The target is a putative thioredoxin from Arabidopsis.

Target sequence: MFPVMVMFTARWCGPCRDMIPILNKMDSEYKNEFKFYTVNFDTEIRFTERFDISYLPTTLVFKGGEQMAKVTGADPKKLRELVKKYI

Starting nanobody, numbered sequentially along the chain: EVQLQASGGGLVQAGGSLRLSCAASGSLFSLHYAAWYRQSPGKERELVAKSIGGITDYADSVKGRFTISNDAAKNTVDLQMNSLKPEDTAVYYCNAYLIRHLPNGVRIADVWGQGTQVTVSS

Here is the predicted structure of the unmutated complex.
Amino acid sequence: MFPVMVMFTARWCGPCRDMIPILNKMDSEYKNEFKFYTVNFDTEIRFTERFDISYLPTTLVFKGGEQMAKVTGADPKKLRELVKKYI
Amino acid sequence: EVQLQASGGGLVQAGGSLRLSCAASGSLFSLHYAAWYRQSPGKERELVAKSIGGITDYADSVKGRFTISNDAAKNTVDLQMNSLKPEDTAVYYCNAYLIRHLPNGVRIADVWGQGTQVTVSS
């Protein structure tokens, strides 16, 4: 089961939009090693409430079904570090 | 610190009107999502109206009588209540997501106002 990175985003969040091409590049770079998803803050209420999201973007890393990390804000360097750490 | 201040309640005769207002304090935040709830004695709190991105939704019991609107310049959300009935008697509460834009993201505060009493006499 691949490690997973989930980024909570919203259309009205400029830094979130800036991260999308960076996530797409990482998805291509780590194909078959890591999975990347985005979650819309406004429409995915069950996830937003479950993970108590109060900052966008917020990125969660899961491995084996367990949350391994939480990153608040647009921080591409930290996300790349986490990908390398958990692959 | 961010707070919501609800106002505009009072005593009114059946068939009358009131306008409730909910204002965010704290100049660093702006209103994003807003809702009005109410609670009558012996009943659970219920959603009355909500607004996000200009899209509104209302409880069936108030459709056609109540209107939620927001004023971006004043950072307020209002509830216009027309054709009031005794069963509208309740404490009304506003709830909002307030947002603050920062260089690397957006901070979200989920806040509630103090209740304001609305009493409709027959």

The structures here are modeled, so read every effect on binding as a prediction, not a measurement.

## Step 1: Position 105

Binder Gly105, in the CDR3 loop, grazes target Pro15, Tyr55, Leu56 and Pro57. What does p.Gly105Ser do to the starting design?

Predicted binding is sharply reduced, and no reliable pose emerges. The loop may need glycine's small size or backbone freedom here.

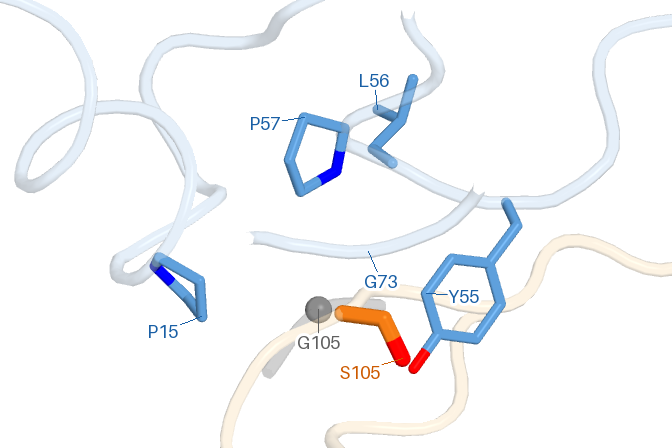
The replacement p.Gly105Ser, laid onto the earlier pose, with the old residue gray, the new one orange, and target Pro15, Tyr55, Leu56 and Pro57 blue. Here and below, any dashes link polar atoms that lie close in one sampled model; some don't hold up in repeat predictions, and the text doesn't count them.

## Step 2: Position 107

Binder Arg107 rests against target Tyr55. How does p.Arg107Val fare?

Computed binding goes down steeply, and the binder's placement becomes uncertain. Short, branched valine probably cannot lie along the aromatic ring as arginine can.

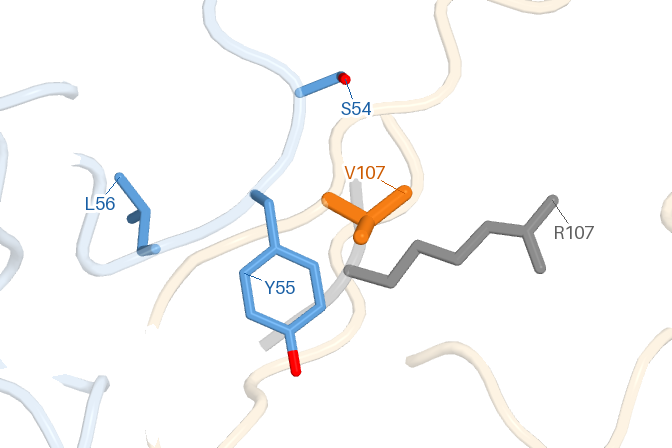
The replacement p.Arg107Val on the earlier pose, with target Ser54, Tyr55 and Leu56.

## Step 3: Positions 52 and 108

Binder Ile52, in CDR2, touches target Asp42. Binder Ile108 nestles among target Trp12, Phe41, Ser54 and Leu56, with a backbone hydrogen bond to Ser54. What follows from p.Ile52Pro + p.Ile108Tyr?

The pair is predicted to diminish binding, and gives no dependable pose. Proline may strain the backbone or tyrosine may crowd its site, but their effects cannot be separated.

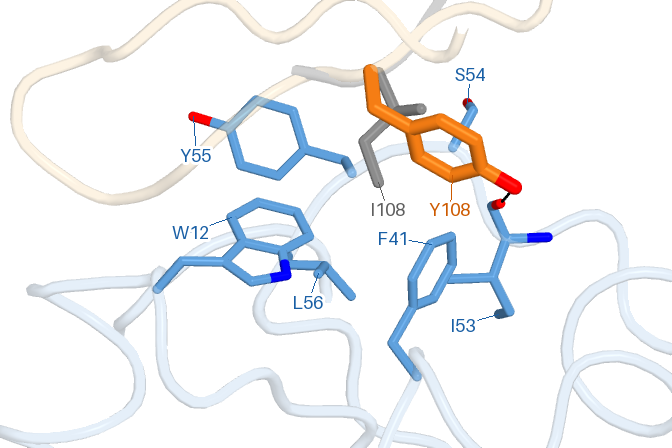
The replacement p.Ile108Tyr with target Trp12, Phe41, Ser54 and Leu56.

## Step 4: Position 97

Binder Tyr97, early in CDR3, leans on target Phe41. What happens with p.Tyr97Ile?

Predicted binding is improved, making this the running best. Ile97 touches both Phe41 and Ile45 of the target, suggesting that a compact hydrophobic side chain fits this patch better. Binder Tyr33 also reaches Ile45, while target Arg46 gains a hydrogen bond to binder Asn95 and a salt bridge to binder Asp110. Binder Asn104 loses its backbone bond to target Ala74.

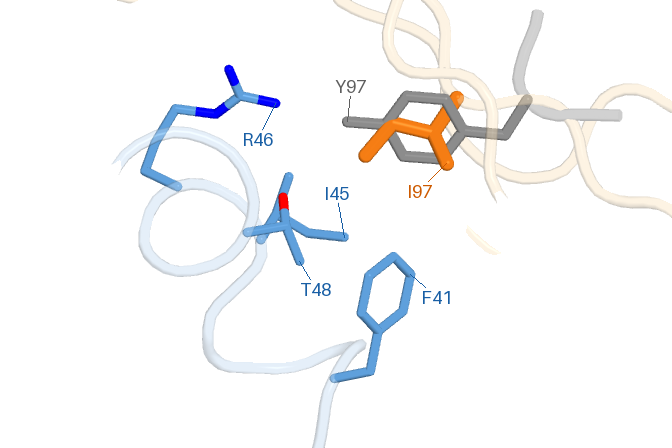
The replacement p.Tyr97Ile with target Phe41, Ile45, Arg46 and Thr48.

## Step 5: Positions 107 and 108

Binder Arg107 now only brushes target Ser54 and Tyr55, while binder Ile108 sits against both, plus Phe41 and Leu56. What comes of p.Arg107Gln + p.Ile108Ser?

Predicted binding is greatly reduced, with no trustworthy pose. Losing isoleucine's hydrophobic bulk is a plausible cause, though glutamine may contribute.

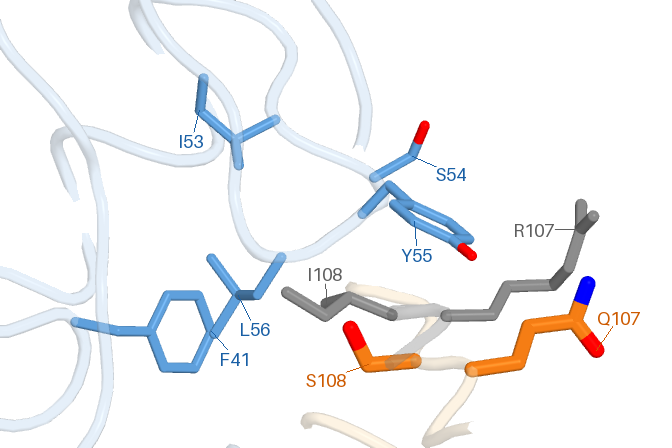
The pair p.Arg107Gln + p.Ile108Ser on the earlier pose, with target Phe41, Ser54, Tyr55 and Leu56.

## Step 6: Positions 104 and 105

Binder Asn104 and the backbone of Gly105 both hydrogen-bond to target Tyr55. How does p.Asn104Lys + p.Gly105Arg compare with the running best?

Computed binding goes down sharply, and the complex cannot be modeled with confidence. Two long, positive side chains may disrupt this turn, although losing glycine could suffice, as step 1 suggests.

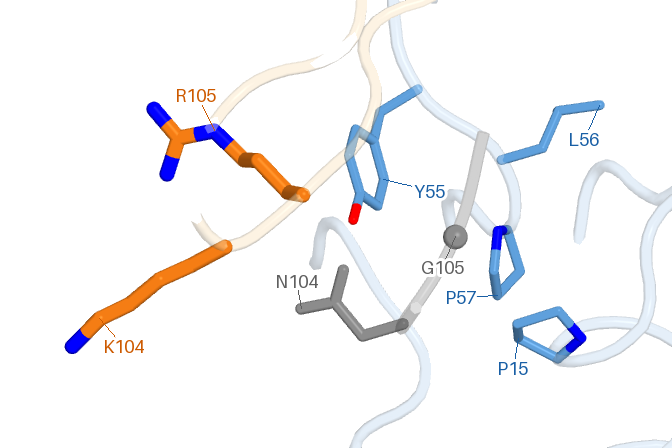
The pair p.Asn104Lys + p.Gly105Arg on the earlier pose, with target Pro15, Tyr55, Leu56 and Pro57.

## Step 7: Position 107

Binder Arg107 lightly touches target Ser54 and Tyr55. What does p.Arg107Gly do?

It is predicted to diminish binding. Gly107 keeps those faint contacts, but binder Ile52 leaves target Asp42. Glycine may make this stretch too flexible.

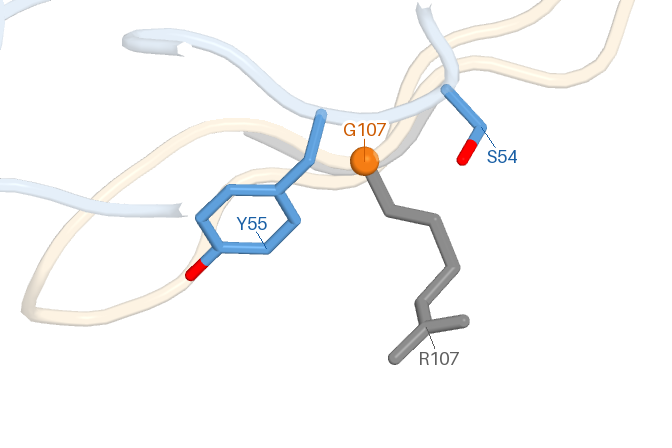
The replacement p.Arg107Gly with target Ser54 and Tyr55.

## Step 8: Positions 104 and 110

Binder Asn104 hydrogen-bonds to target Tyr55. Binder Asp110 forms a salt bridge with target Arg46 and lies near target Glu49. What is the effect of p.Asn104Asp + p.Asp110Asn?

Computed binding goes up, and both replacements carry forward. Asp104 keeps the Tyr55 bond, while binder Asn110 and Ile97 meet target Thr48. The salt bridge and binder Asn95's bond to Arg46 disappear. Relieving repulsion from Glu49 may help, but neither replacement is tested alone.

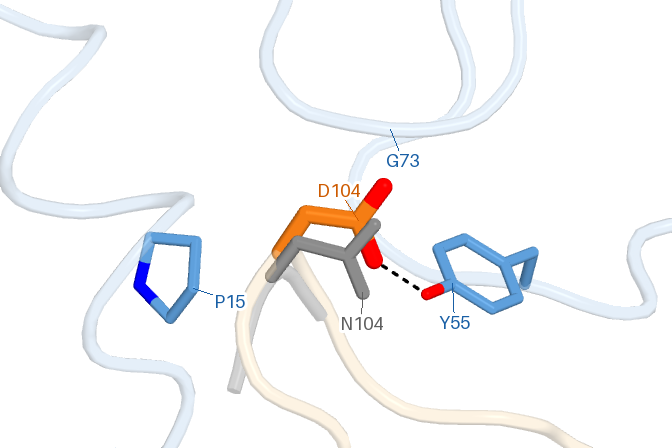
The replacement p.Asn104Asp with target Pro15, Tyr55 and Gly73.

## Step 9: Positions 97 and 103

Binder Ile97 contacts target Phe41, Ile45 and Thr48, and binder Pro103 skims target Pro15. How does p.Ile97His + p.Pro103Ile fare?

Predicted binding is reduced. Ile103 still skims Pro15, but His97 retains only Phe41. Other binder residues gain contact with target Trp12 and lose it with Ile45, Thr48 and Tyr55. Polar histidine may suit the hydrophobic patch poorly, though either replacement could be responsible.

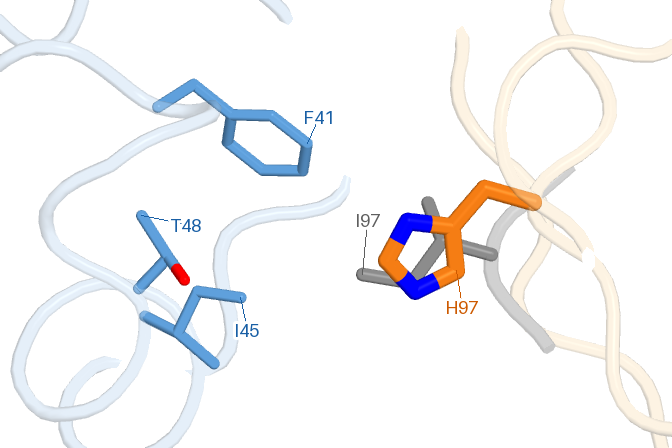
The replacement p.Ile97His with target Phe41, Ile45 and Thr48.

## Step 10: Position 52

Binder Ile52 lies against target Asp42 and Ile45. What happens with p.Ile52Val?

Computed binding goes down. Val52 makes no lasting target contact, and binder Ile97 loses target Thr48. One carbon smaller, valine apparently cannot span the gap.

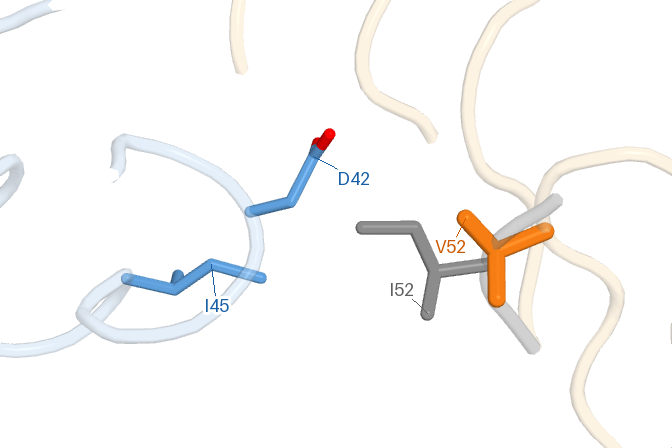
The replacement p.Ile52Val with target Asp42 and Ile45.

## Step 11: Position 99

Binder Ile99, in CDR3, presses against target Trp12. What does p.Ile99Ser bring?

The replacement is predicted to diminish binding. Ser99 still touches Trp12, and binder His32 gains a hydrogen bond to it. Binder Ile108 shifts from target Tyr55 to Ile53, and contacts with target Thr48 vanish. Small, polar serine probably covers the tryptophan ring less well.

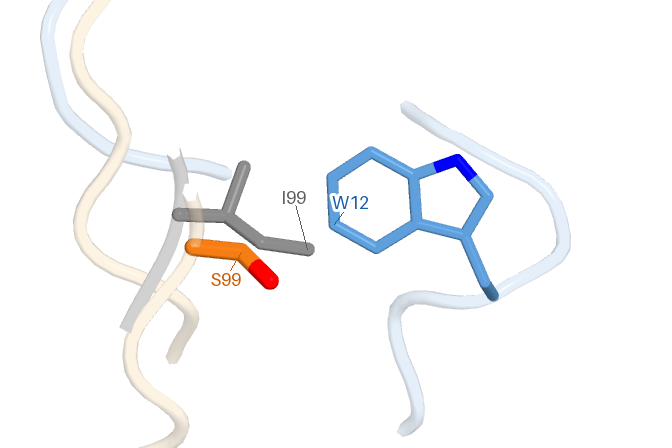
The replacement p.Ile99Ser with target Trp12.

## Step 12: Position 110

Binder Asn110 rests on target Thr48. How does p.Asn110Lys compare?

Predicted binding is essentially unchanged, so the running best keeps asparagine. Lys110 reaches target Phe41 and binder His32 bonds to target Trp12, perhaps offsetting lost contacts with target Asp42 and Ile45.

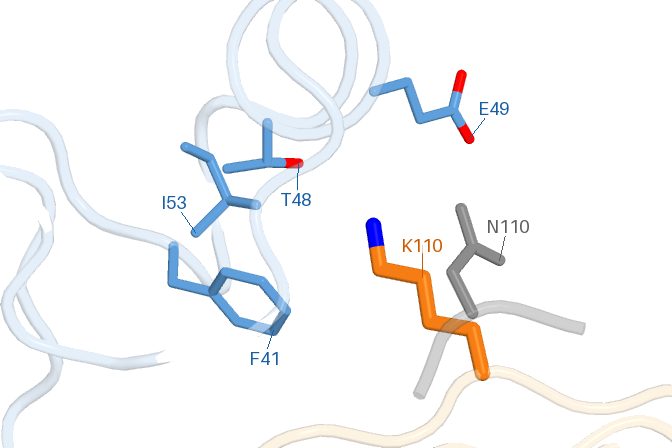
The replacement p.Asn110Lys with target Phe41, Thr48, Glu49 and Ile53.

## Step 13: Position 99

Binder Ile99 sits against target Trp12. What follows from p.Ile99Glu?

Computed binding goes down steeply. Glu99 still meets Trp12, but contacts with target Thr48 disappear and binder Ile108 loses target Tyr55. Partly burying a negative charge against the ring is probably costly.

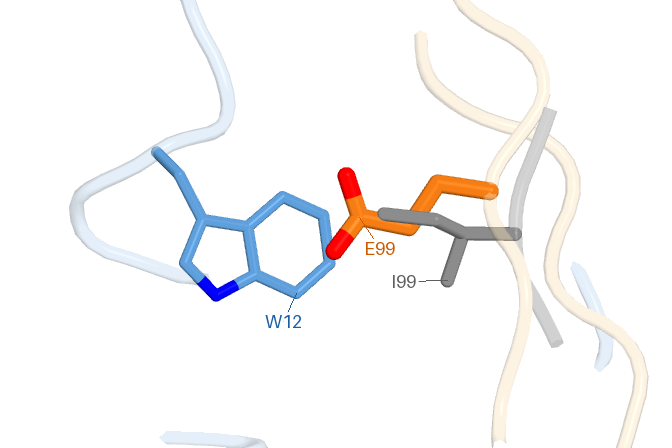
The replacement p.Ile99Glu with target Trp12.

## Step 14: Position 103

Binder Pro103 grazes target Pro15. What does p.Pro103Ala do?

Predicted binding stays about the same, and the running best keeps proline. Alanine makes the same glancing contact, suggesting that the proline ring contributes little.

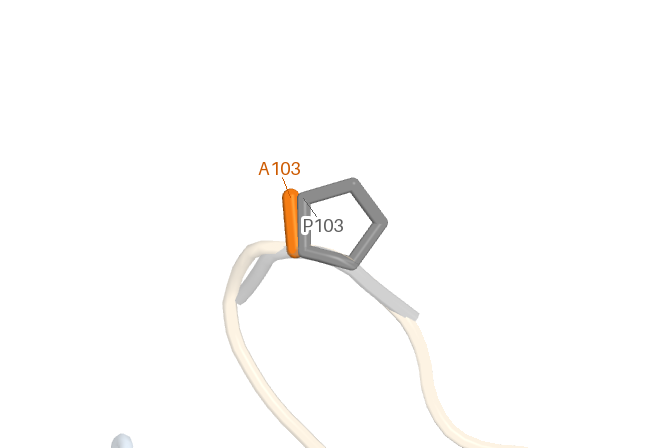
The replacement p.Pro103Ala, with no target residue near enough to draw.

## Step 15: Positions 101 and 106

Binder His101 brushes target Trp12. Binder Val106 fits against target Trp12 and Cys13 and shares a backbone hydrogen bond with Leu56. What comes of p.His101Ala + p.Val106Leu?

Predicted binding is greatly reduced. Leu106 preserves valine's contacts, Ala101 has no steady partner, and contacts with target Thr48 are lost. These changes do not readily explain so large a drop, or show which replacement causes it.

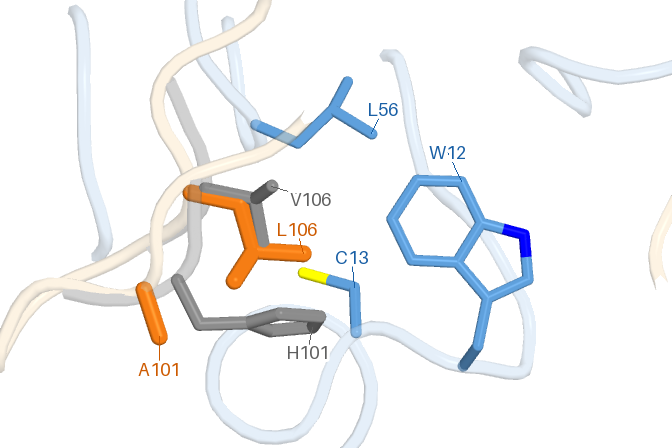
The pair p.His101Ala + p.Val106Leu with target Trp12, Cys13 and Leu56.

## Step 16: Position 52

Binder Ile52 touches target Asp42 and Ile45. How does p.Ile52Leu fare?

It is predicted to boost binding and joins the running best. Leu52 retains only Asp42, so the contacts do not explain the gain; its different branching may simply fit more comfortably.

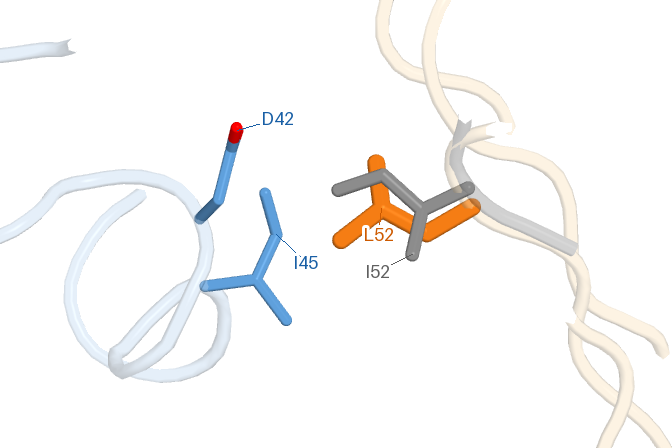
The replacement p.Ile52Leu with target Asp42 and Ile45.

## Step 17: Position 110

Binder Asn110 contacts target Thr48. What happens with p.Asn110Pro?

Computed binding goes down. Pro110 keeps that contact, so the cost may lie in proline's rigid backbone or missing amide hydrogen.

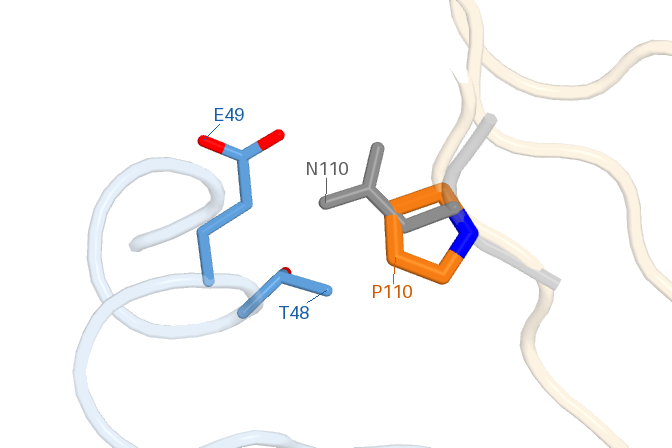
The replacement p.Asn110Pro with target Thr48 and Glu49.

## What the predictions favor

The overall best carries p.Ile52Leu + p.Tyr97Ile + p.Asn104Asp + p.Asp110Asn. Its predicted binding is greatly improved over the start, and its interface is modeled with confidence.

Final sequence: EVQLQASGGGLVQAGGSLRLSCAASGSLFSLHYAAWYRQSPGKERELVAKSLGGITDYADSVKGRFTISNDAAKNTVDLQMNSLKPEDTAVYYCNAILIRHLPDGVRIANVWGQGTQVTVSS

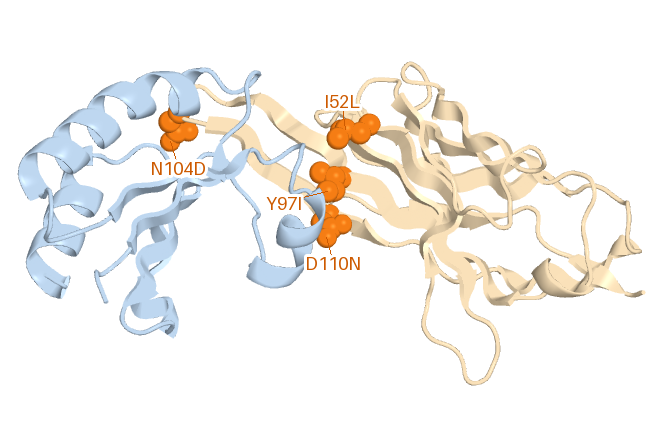
The final complex, with the target pale blue, the binder pale orange and the changed side chains as orange spheres.

The predictions favor a binder whose CDR3 pairs backbone to backbone with the target's loop, through binder Val106 and Ile108 against target Leu56 and Ser54. Aliphatic side chains carry much of the interface. Binder Ile99 and Val106 cover target Trp12, binder Ile108 meets target Phe41 and Tyr55, and binder Ile97 spans target Phe41, Ile45 and Thr48.

Around this core, the binder does best with leucine at 52, a hydrogen-bond partner for target Tyr55 at 104, glycine at 105 and arginine at 107. Position 103 tolerates alanine, and 110 accepts asparagine or lysine.

The predictions argue against serine or glutamate at 99, adding a side chain at 105, shrinking 52 or 107, and proline at 110. They also favor leaving 101, 106 and 108 alone, though that evidence comes only from paired replacements.